Swapping side chains in a minibinder against a TACK group exonuclease

Target exonuclease: MSEVIPVIHNVFSVEIVKQFAKICYGLGFKTVVVSKPSGAAAQAGVPEAQKLALKKGKALVVLSELGDVVEIFRPSLFIFITPKKYAKELFDAERVASEAQRGTVAIVFGGSEPGVSAKEMELGVPMHINVEDDLGPLGFAAIVLHSVAKSLEEKLIMVK

Starting minibinder, 91 residues: GKKERYELLRRILEFALDASFNSPYGPSVLKIVPPAESGRLPVVNFLSLDNEDQDLEEFKKYVYKKLKEFGLDPDDVDLVFEEIDEDDDDV

A model of the two together, with the target as the first chain:
Amino acid sequence: MSEVIPVIHNVFSVEIVKQFAKICYGLGFKTVVVSKPSGAAAQAGVPEAQKLALKKGKALVVLSELGDVVEIFRPSLFIFITPKKYAKELFDAERVASEAQRGTVAIVFGGSEPGVSAKEMELGVPMHINVEDDLGPLGFAAIVLHSVAKSLEEKLIMVK
Amino acid sequence: GKKERYELLRRILEFALDASFNSPYGPSVLKIVPPAESGRLPVVNFLSLDNEDQDLEEFKKYVYKKLKEFGLDPDDVDLVFEEIDEDDDDV
């Protein structure tokens, strides 16, 4: 599968799941992963995101842990968006768009505090957007995924 | 083993996405919940809108045909078909 897969991980809030799905589908991403939803997120948030996916002609995948994302999607690039102090690498939307032309890129956002553990981040690469503060999953998703969507669109225009 | 289970889940994912995106009956939502404990089946949940023109039985036939095309055993996946109301106003 050749695409970019947004992932929200360890989420408890109904509204965060709903708005994350809304952002992803609105920006043109076809498949959204909800990893390790708990409580109200699992009982109400996932069903609401499912309804939105249906209306938009998109897909929702619910998985128990981040290791499942690795094994099922086999991403060639597995990115964790973090505040600056937790990552040495700067996020690069052009690199993501380029990689997505021939493979799967998964981009993980932590859905709570703590959202993604240090051990879980060993599955991939922590990257930052040169912001010291934690913007939360919706803030990070909007900024990161918009830049990815723009880069993907530019590559479609440049490919002949 | 664990590797074989993930190979099954990947095939189930491919099947579910194909059925969802390429179906003449409209897209469906995929929900794969790998078992936290052995013995539970992964679930593929096909949602559709409850409307008078949609033929759920034809959709089910299409889905089972796709399942066979992907070489999947019906006993290895829990297929759930749900119709939901058109409740699209959140005003």

The site centres on a hydrophobic target strand, A59 to L63. A target helix carrying Q50, K51 and L54 flanks it, as does a patch where I72 and F73 lie beside charged D68, E71 and R74. The binder lays its first strand along the target's, covers the patch with its first helix, and reaches the flanking helix from its strands. Every gain, loss or lack of change described here, like every structure, is computed rather than measured.

The starting sequence serves as the working design until a mutant improves on it. R10M/L17Y/V29A/N45M is predicted to be damaging. In the binder's first helix, Y17 adds a hydrogen bond to target T31, but M10 gives up target E71, while A29 in the first strand loses target Q50. These losses may outweigh the new bond.

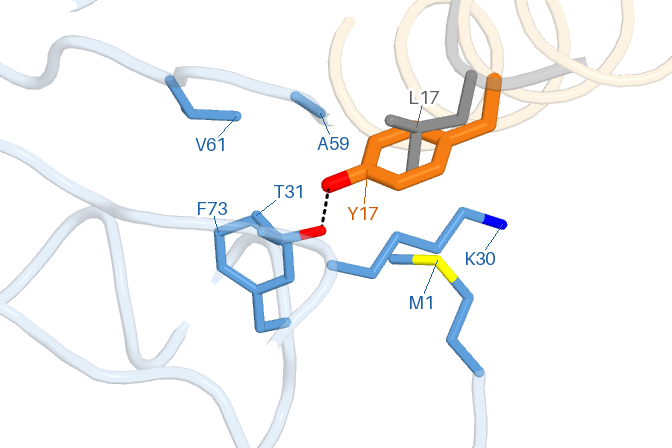
L17Y near target M1, K30, T31 and A59, with the old side chain gray, the new one orange and target residues blue. The close-ups each come from a single predicted structure, whose polar contacts are dashed; some don't hold up in repeat predictions, and the text doesn't count them.

Y6R/L9D/L17V/P34L is predicted to destabilize the complex severely. Binder R6 forms salt bridges with target E65 and D68 but abandons I72, against which binder D9 now puts a charge, probably at a cost. Binder V17 loses target M1, and loop residue L34 loses target L63 and S64.

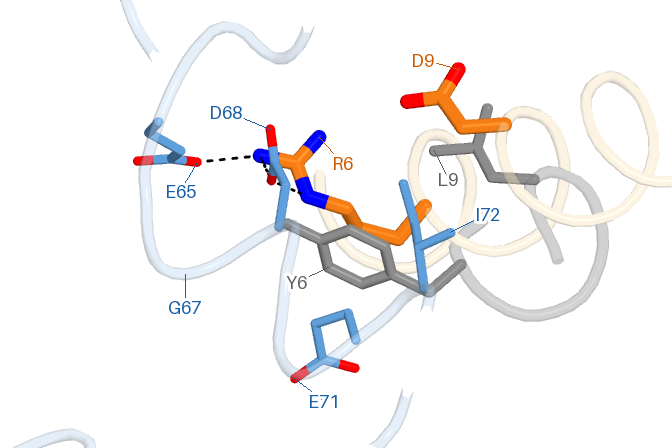
Y6R and L9D beside target E65, D68, E71 and I72.

With L9V/S20T, predicted binding is improved. Both swaps lie in the first helix: the smaller V9 still rests against target I72, and T20 grazes target K58, where serine had no lasting contact. These small differences do not clearly explain the gain. The mutant becomes the working design.

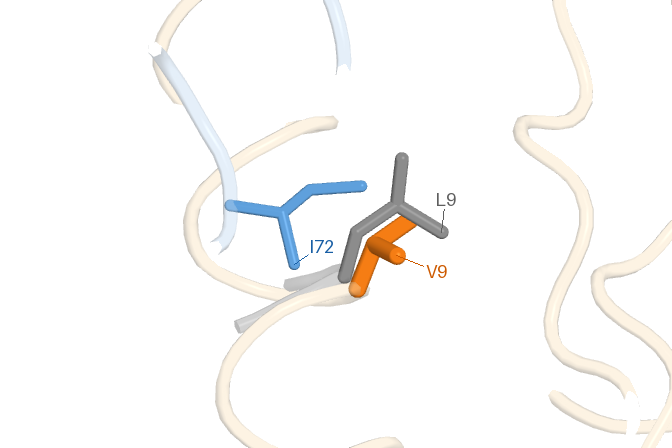
L9V next to target I72.

N45Y/I84Y is predicted to be deleterious. On the binder's third strand, Y84 keeps target K51 and L54 and adds K55. On the second, Y45 forfeits asparagine's hydrogen bond to target Q50, which may matter more than the extra packing.

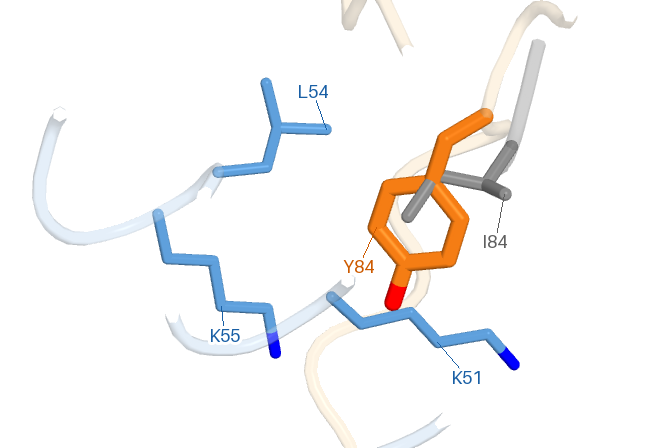
I84Y with target K51, L54 and K55.

N45Q/D88V is predicted to be tolerated, though it is not adopted. Binder loop residue 88 gives up only a faint contact with target K51. Binder Q45 also loses the hydrogen bond to target Q50, so that loss alone seems insufficient to explain the previous result.

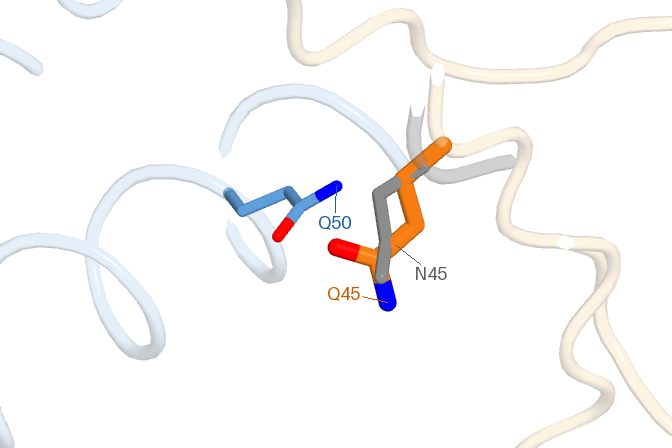
N45Q beside target Q50.

Predicted binding is sharply reduced by R10P/L30V/K31R/I32F. The binder's first strand gains backbone hydrogen bonds to target L60 and V62, and R31 bonds to target Q50. However, binder P10 loses arginine's bond to the backbone of target E71, and binder Y6 loses packing against target D68 and I72. Proline lacks an amide hydrogen and may distort the helix.

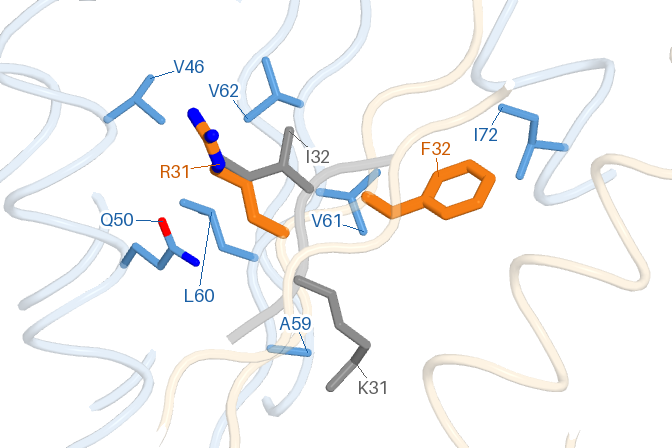
I32F and K31R among target Q50, L60, V61 and V62.

L13F/L49K is predicted to be highly damaging. Binder F13 extends its reach from target F73 to V61 and I72, yet Y6 on the same helix loses packing, perhaps displaced by the added bulk. On the second strand, K49 scarcely meets target L54, which leucine had covered.

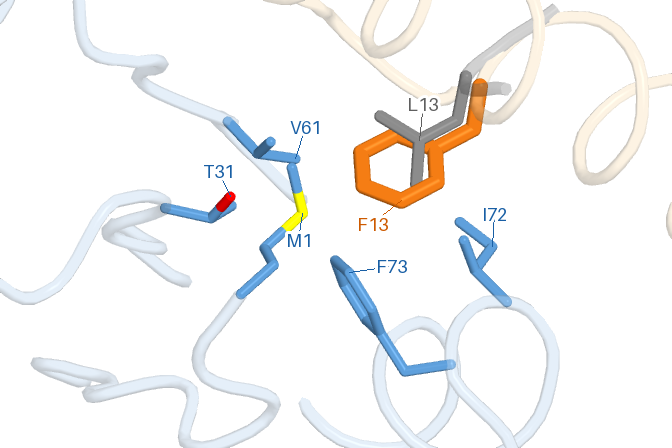
L13F against target V61, I72 and F73.

F21I/L47P is predicted to destabilize the complex greatly. The ring of binder F21, in the first helix, lies against target K30, K58 and A59, and isoleucine holds none of them. Binder P47 loses target K51 and may also disrupt the second strand.

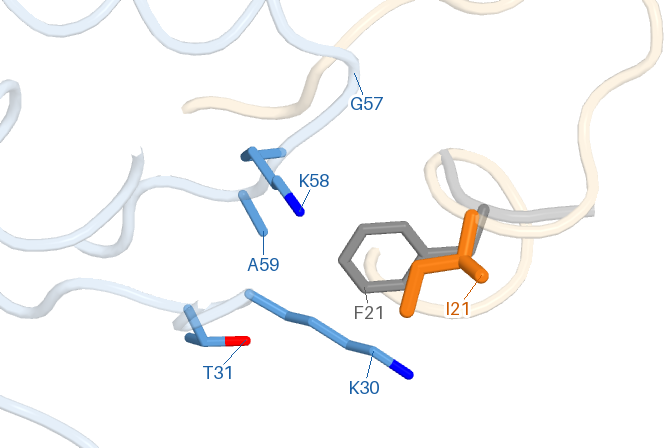
F21I near target K30, K58 and A59.

S48I/D90E leaves predicted binding essentially unchanged, and the working design stands. Before and after, binder strand position 48 only brushes target L54, as loop position 90 does target K55, so little appears to be at stake.

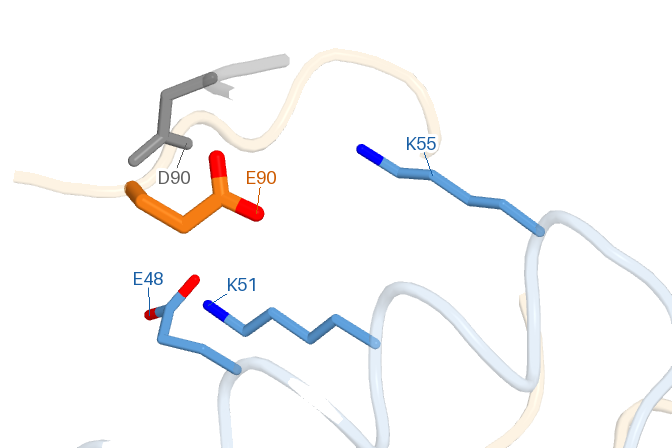
D90E near target E48, K51 and K55, with the old binder superimposed on the new pose.

For F21H/P35D, predicted binding is reduced. Binder H21 retains a ring but only skims target K30 and G57, suggesting that a smaller, more polar ring substitutes poorly for phenylalanine. In the binder's loop, D35 loses a marginal contact with target D68, whose charge might repel it.

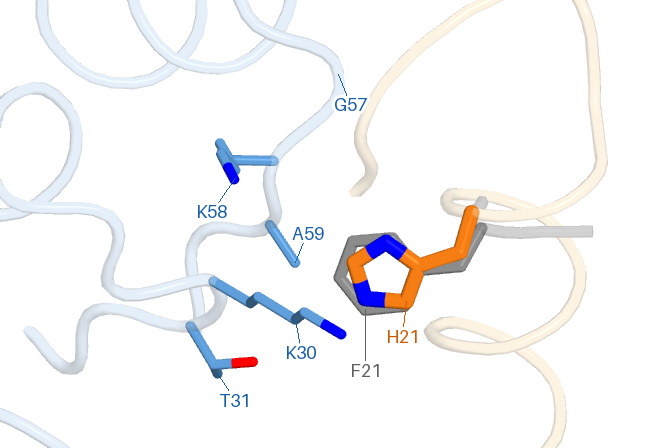
F21H beside target K30, G57, K58 and A59.

V9I/R10W is predicted to be strongly deleterious. Binder position 9 meets target I72 either way. Binder W10 also keeps I72 but loses target R74 and the hydrogen bond to the E71 backbone. Arginine's reach and bonding seem worth the like charge nearby, although the two swaps are not separated.

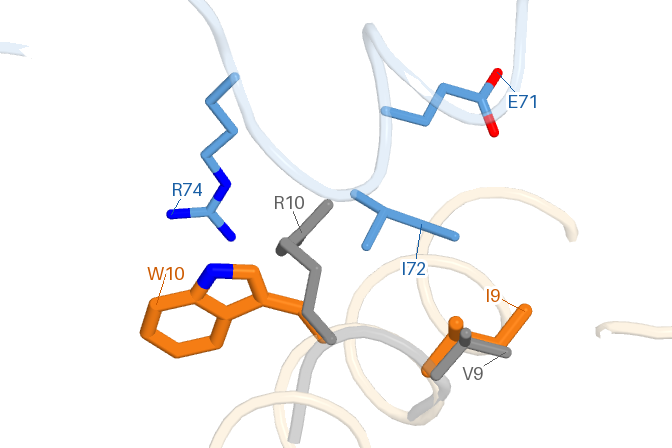
R10W and V9I with target E71, I72 and R74.

K31L/I84E is predicted to stabilize the complex greatly. Where binder K31 hardly reached target L60, L31 packs against V61 and forms backbone hydrogen bonds with L60 and V62. Binder V29 gains backbone bonds to target K58 and L60, extending the pairing. Binder E84 leaves target L54 but stays against the oppositely charged K51. Plausibly, a nonpolar residue at 31 helps the two strands zip together. Both swaps enter the working design.

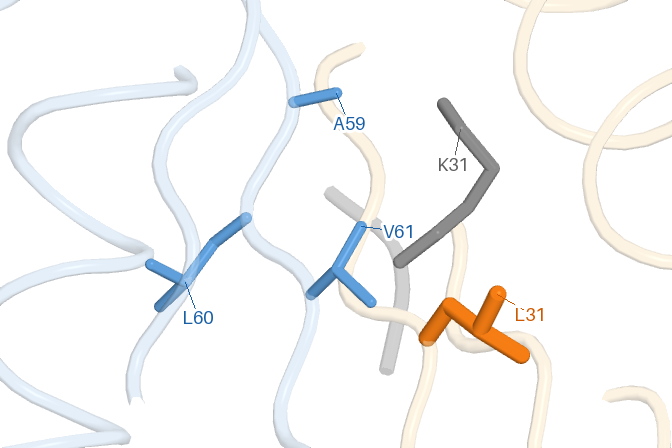
K31L along target A59, L60 and V61.

Y6E/F21I/S48A/D90P is predicted to be damaging. Binder E6 loses tyrosine's hydrogen bond to target D68 and its packing with I72, and brings a negative charge close to E71. Binder I21 again makes no stable contact. Contacts at binder positions 48 and 90 are unaltered, so the missing rings are the likelier cause.

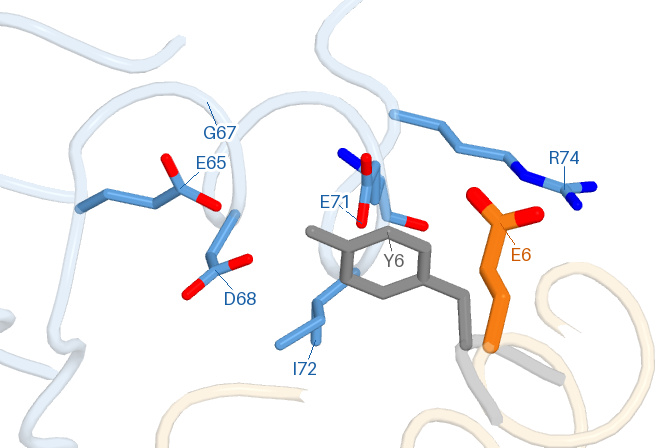
Y6E facing target D68, E71 and I72.

L17M/L47Y is predicted to be neutral and is not kept. Binder M17 settles more closely against target A59, while Y47 keeps target Q50 but loses L54. The changes may cancel, or each may matter little.

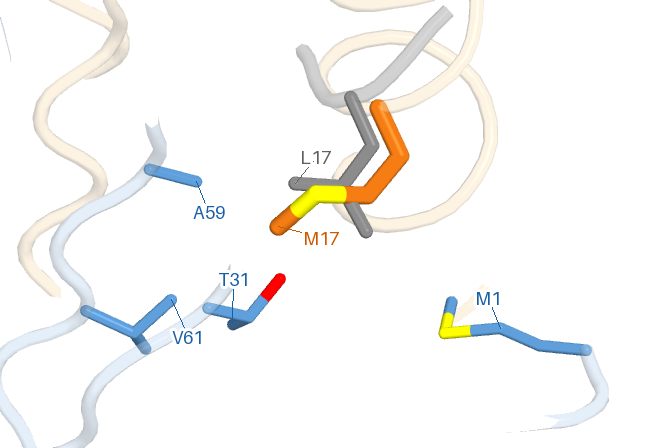
L17M near target T31 and A59.

With R10L/L31F/V33I/L47I, predicted binding is greatly reduced. The three strand swaps preserve their contacts, although neighbouring binder I32 loses target V62. Binder L10 holds only target I72, losing E71 and R74. This again suggests a role for the arginine, though bulkier strand residues could contribute.

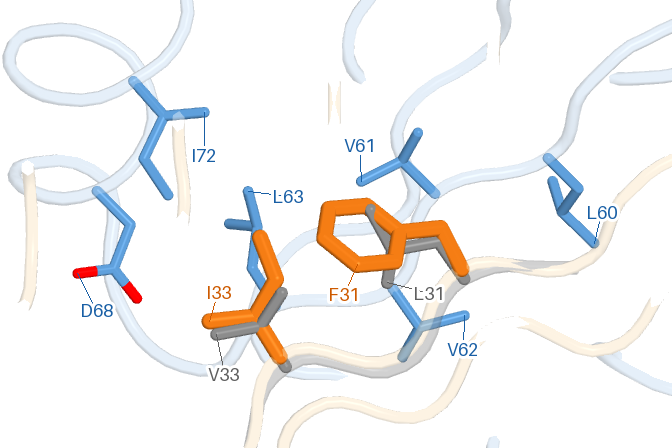
V33I and L31F along target L60, V61, V62, L63 and I72.

V9A/E84I is predicted to be tolerated, leaving the working design as it is. Even alanine at binder position 9 reaches target I72, and I84 trades target K51 for L54. That isoleucine can return without evident cost hints that K31L drove the earlier gain.

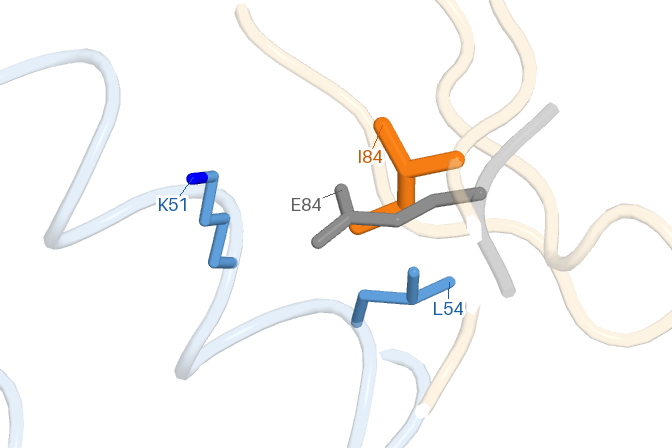
E84I beside target K51 and L54.

A19I/G26P/P27L/K61E is predicted to be advantageous, and all four swaps are carried forward. Binder helix positions 19 and 61 have no lasting target contact before or after. Loop residues P26 and L27 still only graze target L54, with L27 also brushing G57 and now K58. The contacts do not explain the gain; a change in loop shape or stiffness is one possibility.

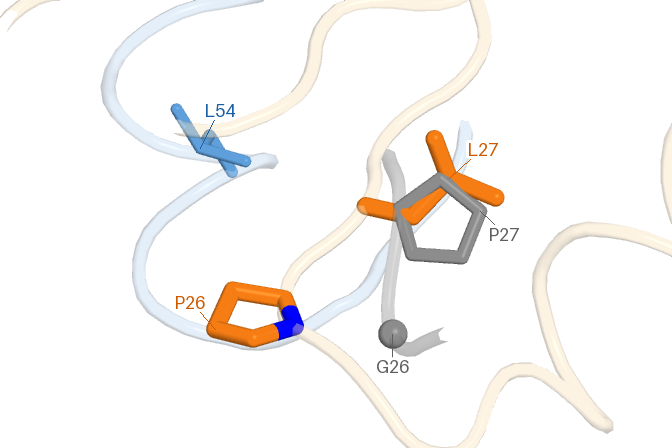
P27L and G26P near target L54.

P26L/L31M is predicted to be neutral and is set aside. Binder M31 loses packing with target V61 but retains the backbone bonds to L60 and V62. Binder L26 stays at the fringe of the interface, and its acceptance argues against a strict need for proline there.

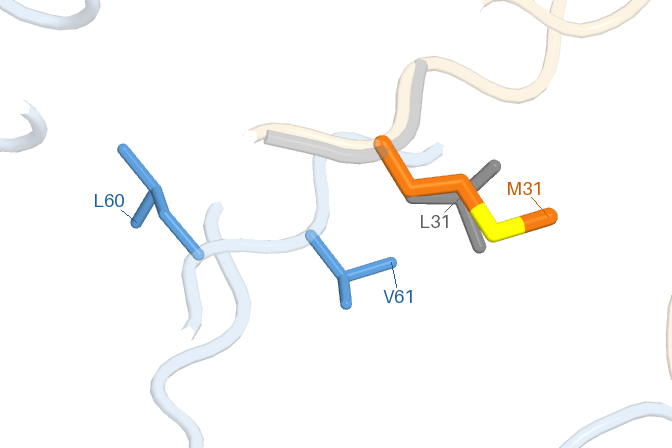
L31M with target L60 and V61.

The best design overall carries L9V/A19I/S20T/G26P/P27L/K31L/K61E/I84E. Its predicted binding is much improved over the start, and its interface is modelled with confidence.

Final sequence: GKKERYELVRRILEFALDITFNSPYPLSVLLIVPPAESGRLPVVNFLSLDNEDQDLEEFKEYVYKKLKEFGLDPDDVDLVFEEEDEDDDDV

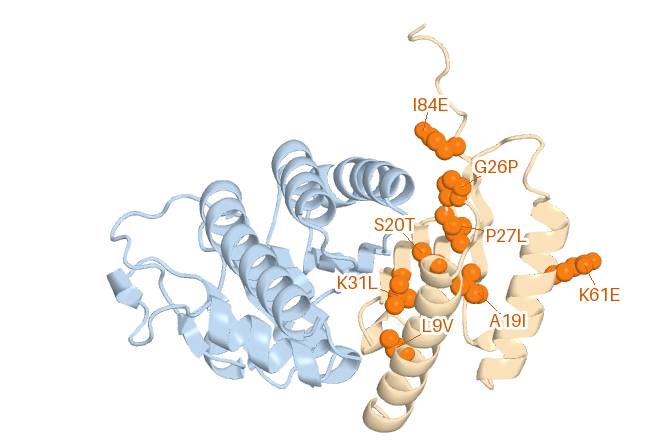
The final complex, with the target pale blue, the binder pale orange and side chains that differ from the start as orange spheres.

The predictions favor a binder that pairs a strand with the target's, using the backbones of V29, L31 and V33 to bond with target K58, L60 and V62. Binder position 31 suits a nonpolar leucine or methionine. Alongside, binder L47 and L49 give target L54 hydrophobic cover, while position 84 accepts glutamate or isoleucine.

On the binder's first helix, they favor tyrosine at 6 to bond with target D68, arginine at 10 to reach the backbone of target E71, and phenylalanine at 21 against target K30, K58 and A59. Valine or alanine at 9 and leucine at 13 cover target I72 and F73. They disfavor replacing binder Y6, R10 or F21, adding charge at 9 or 49, enlarging 13, and placing proline at 10 or 47, although each warning rests on mutants with several swaps.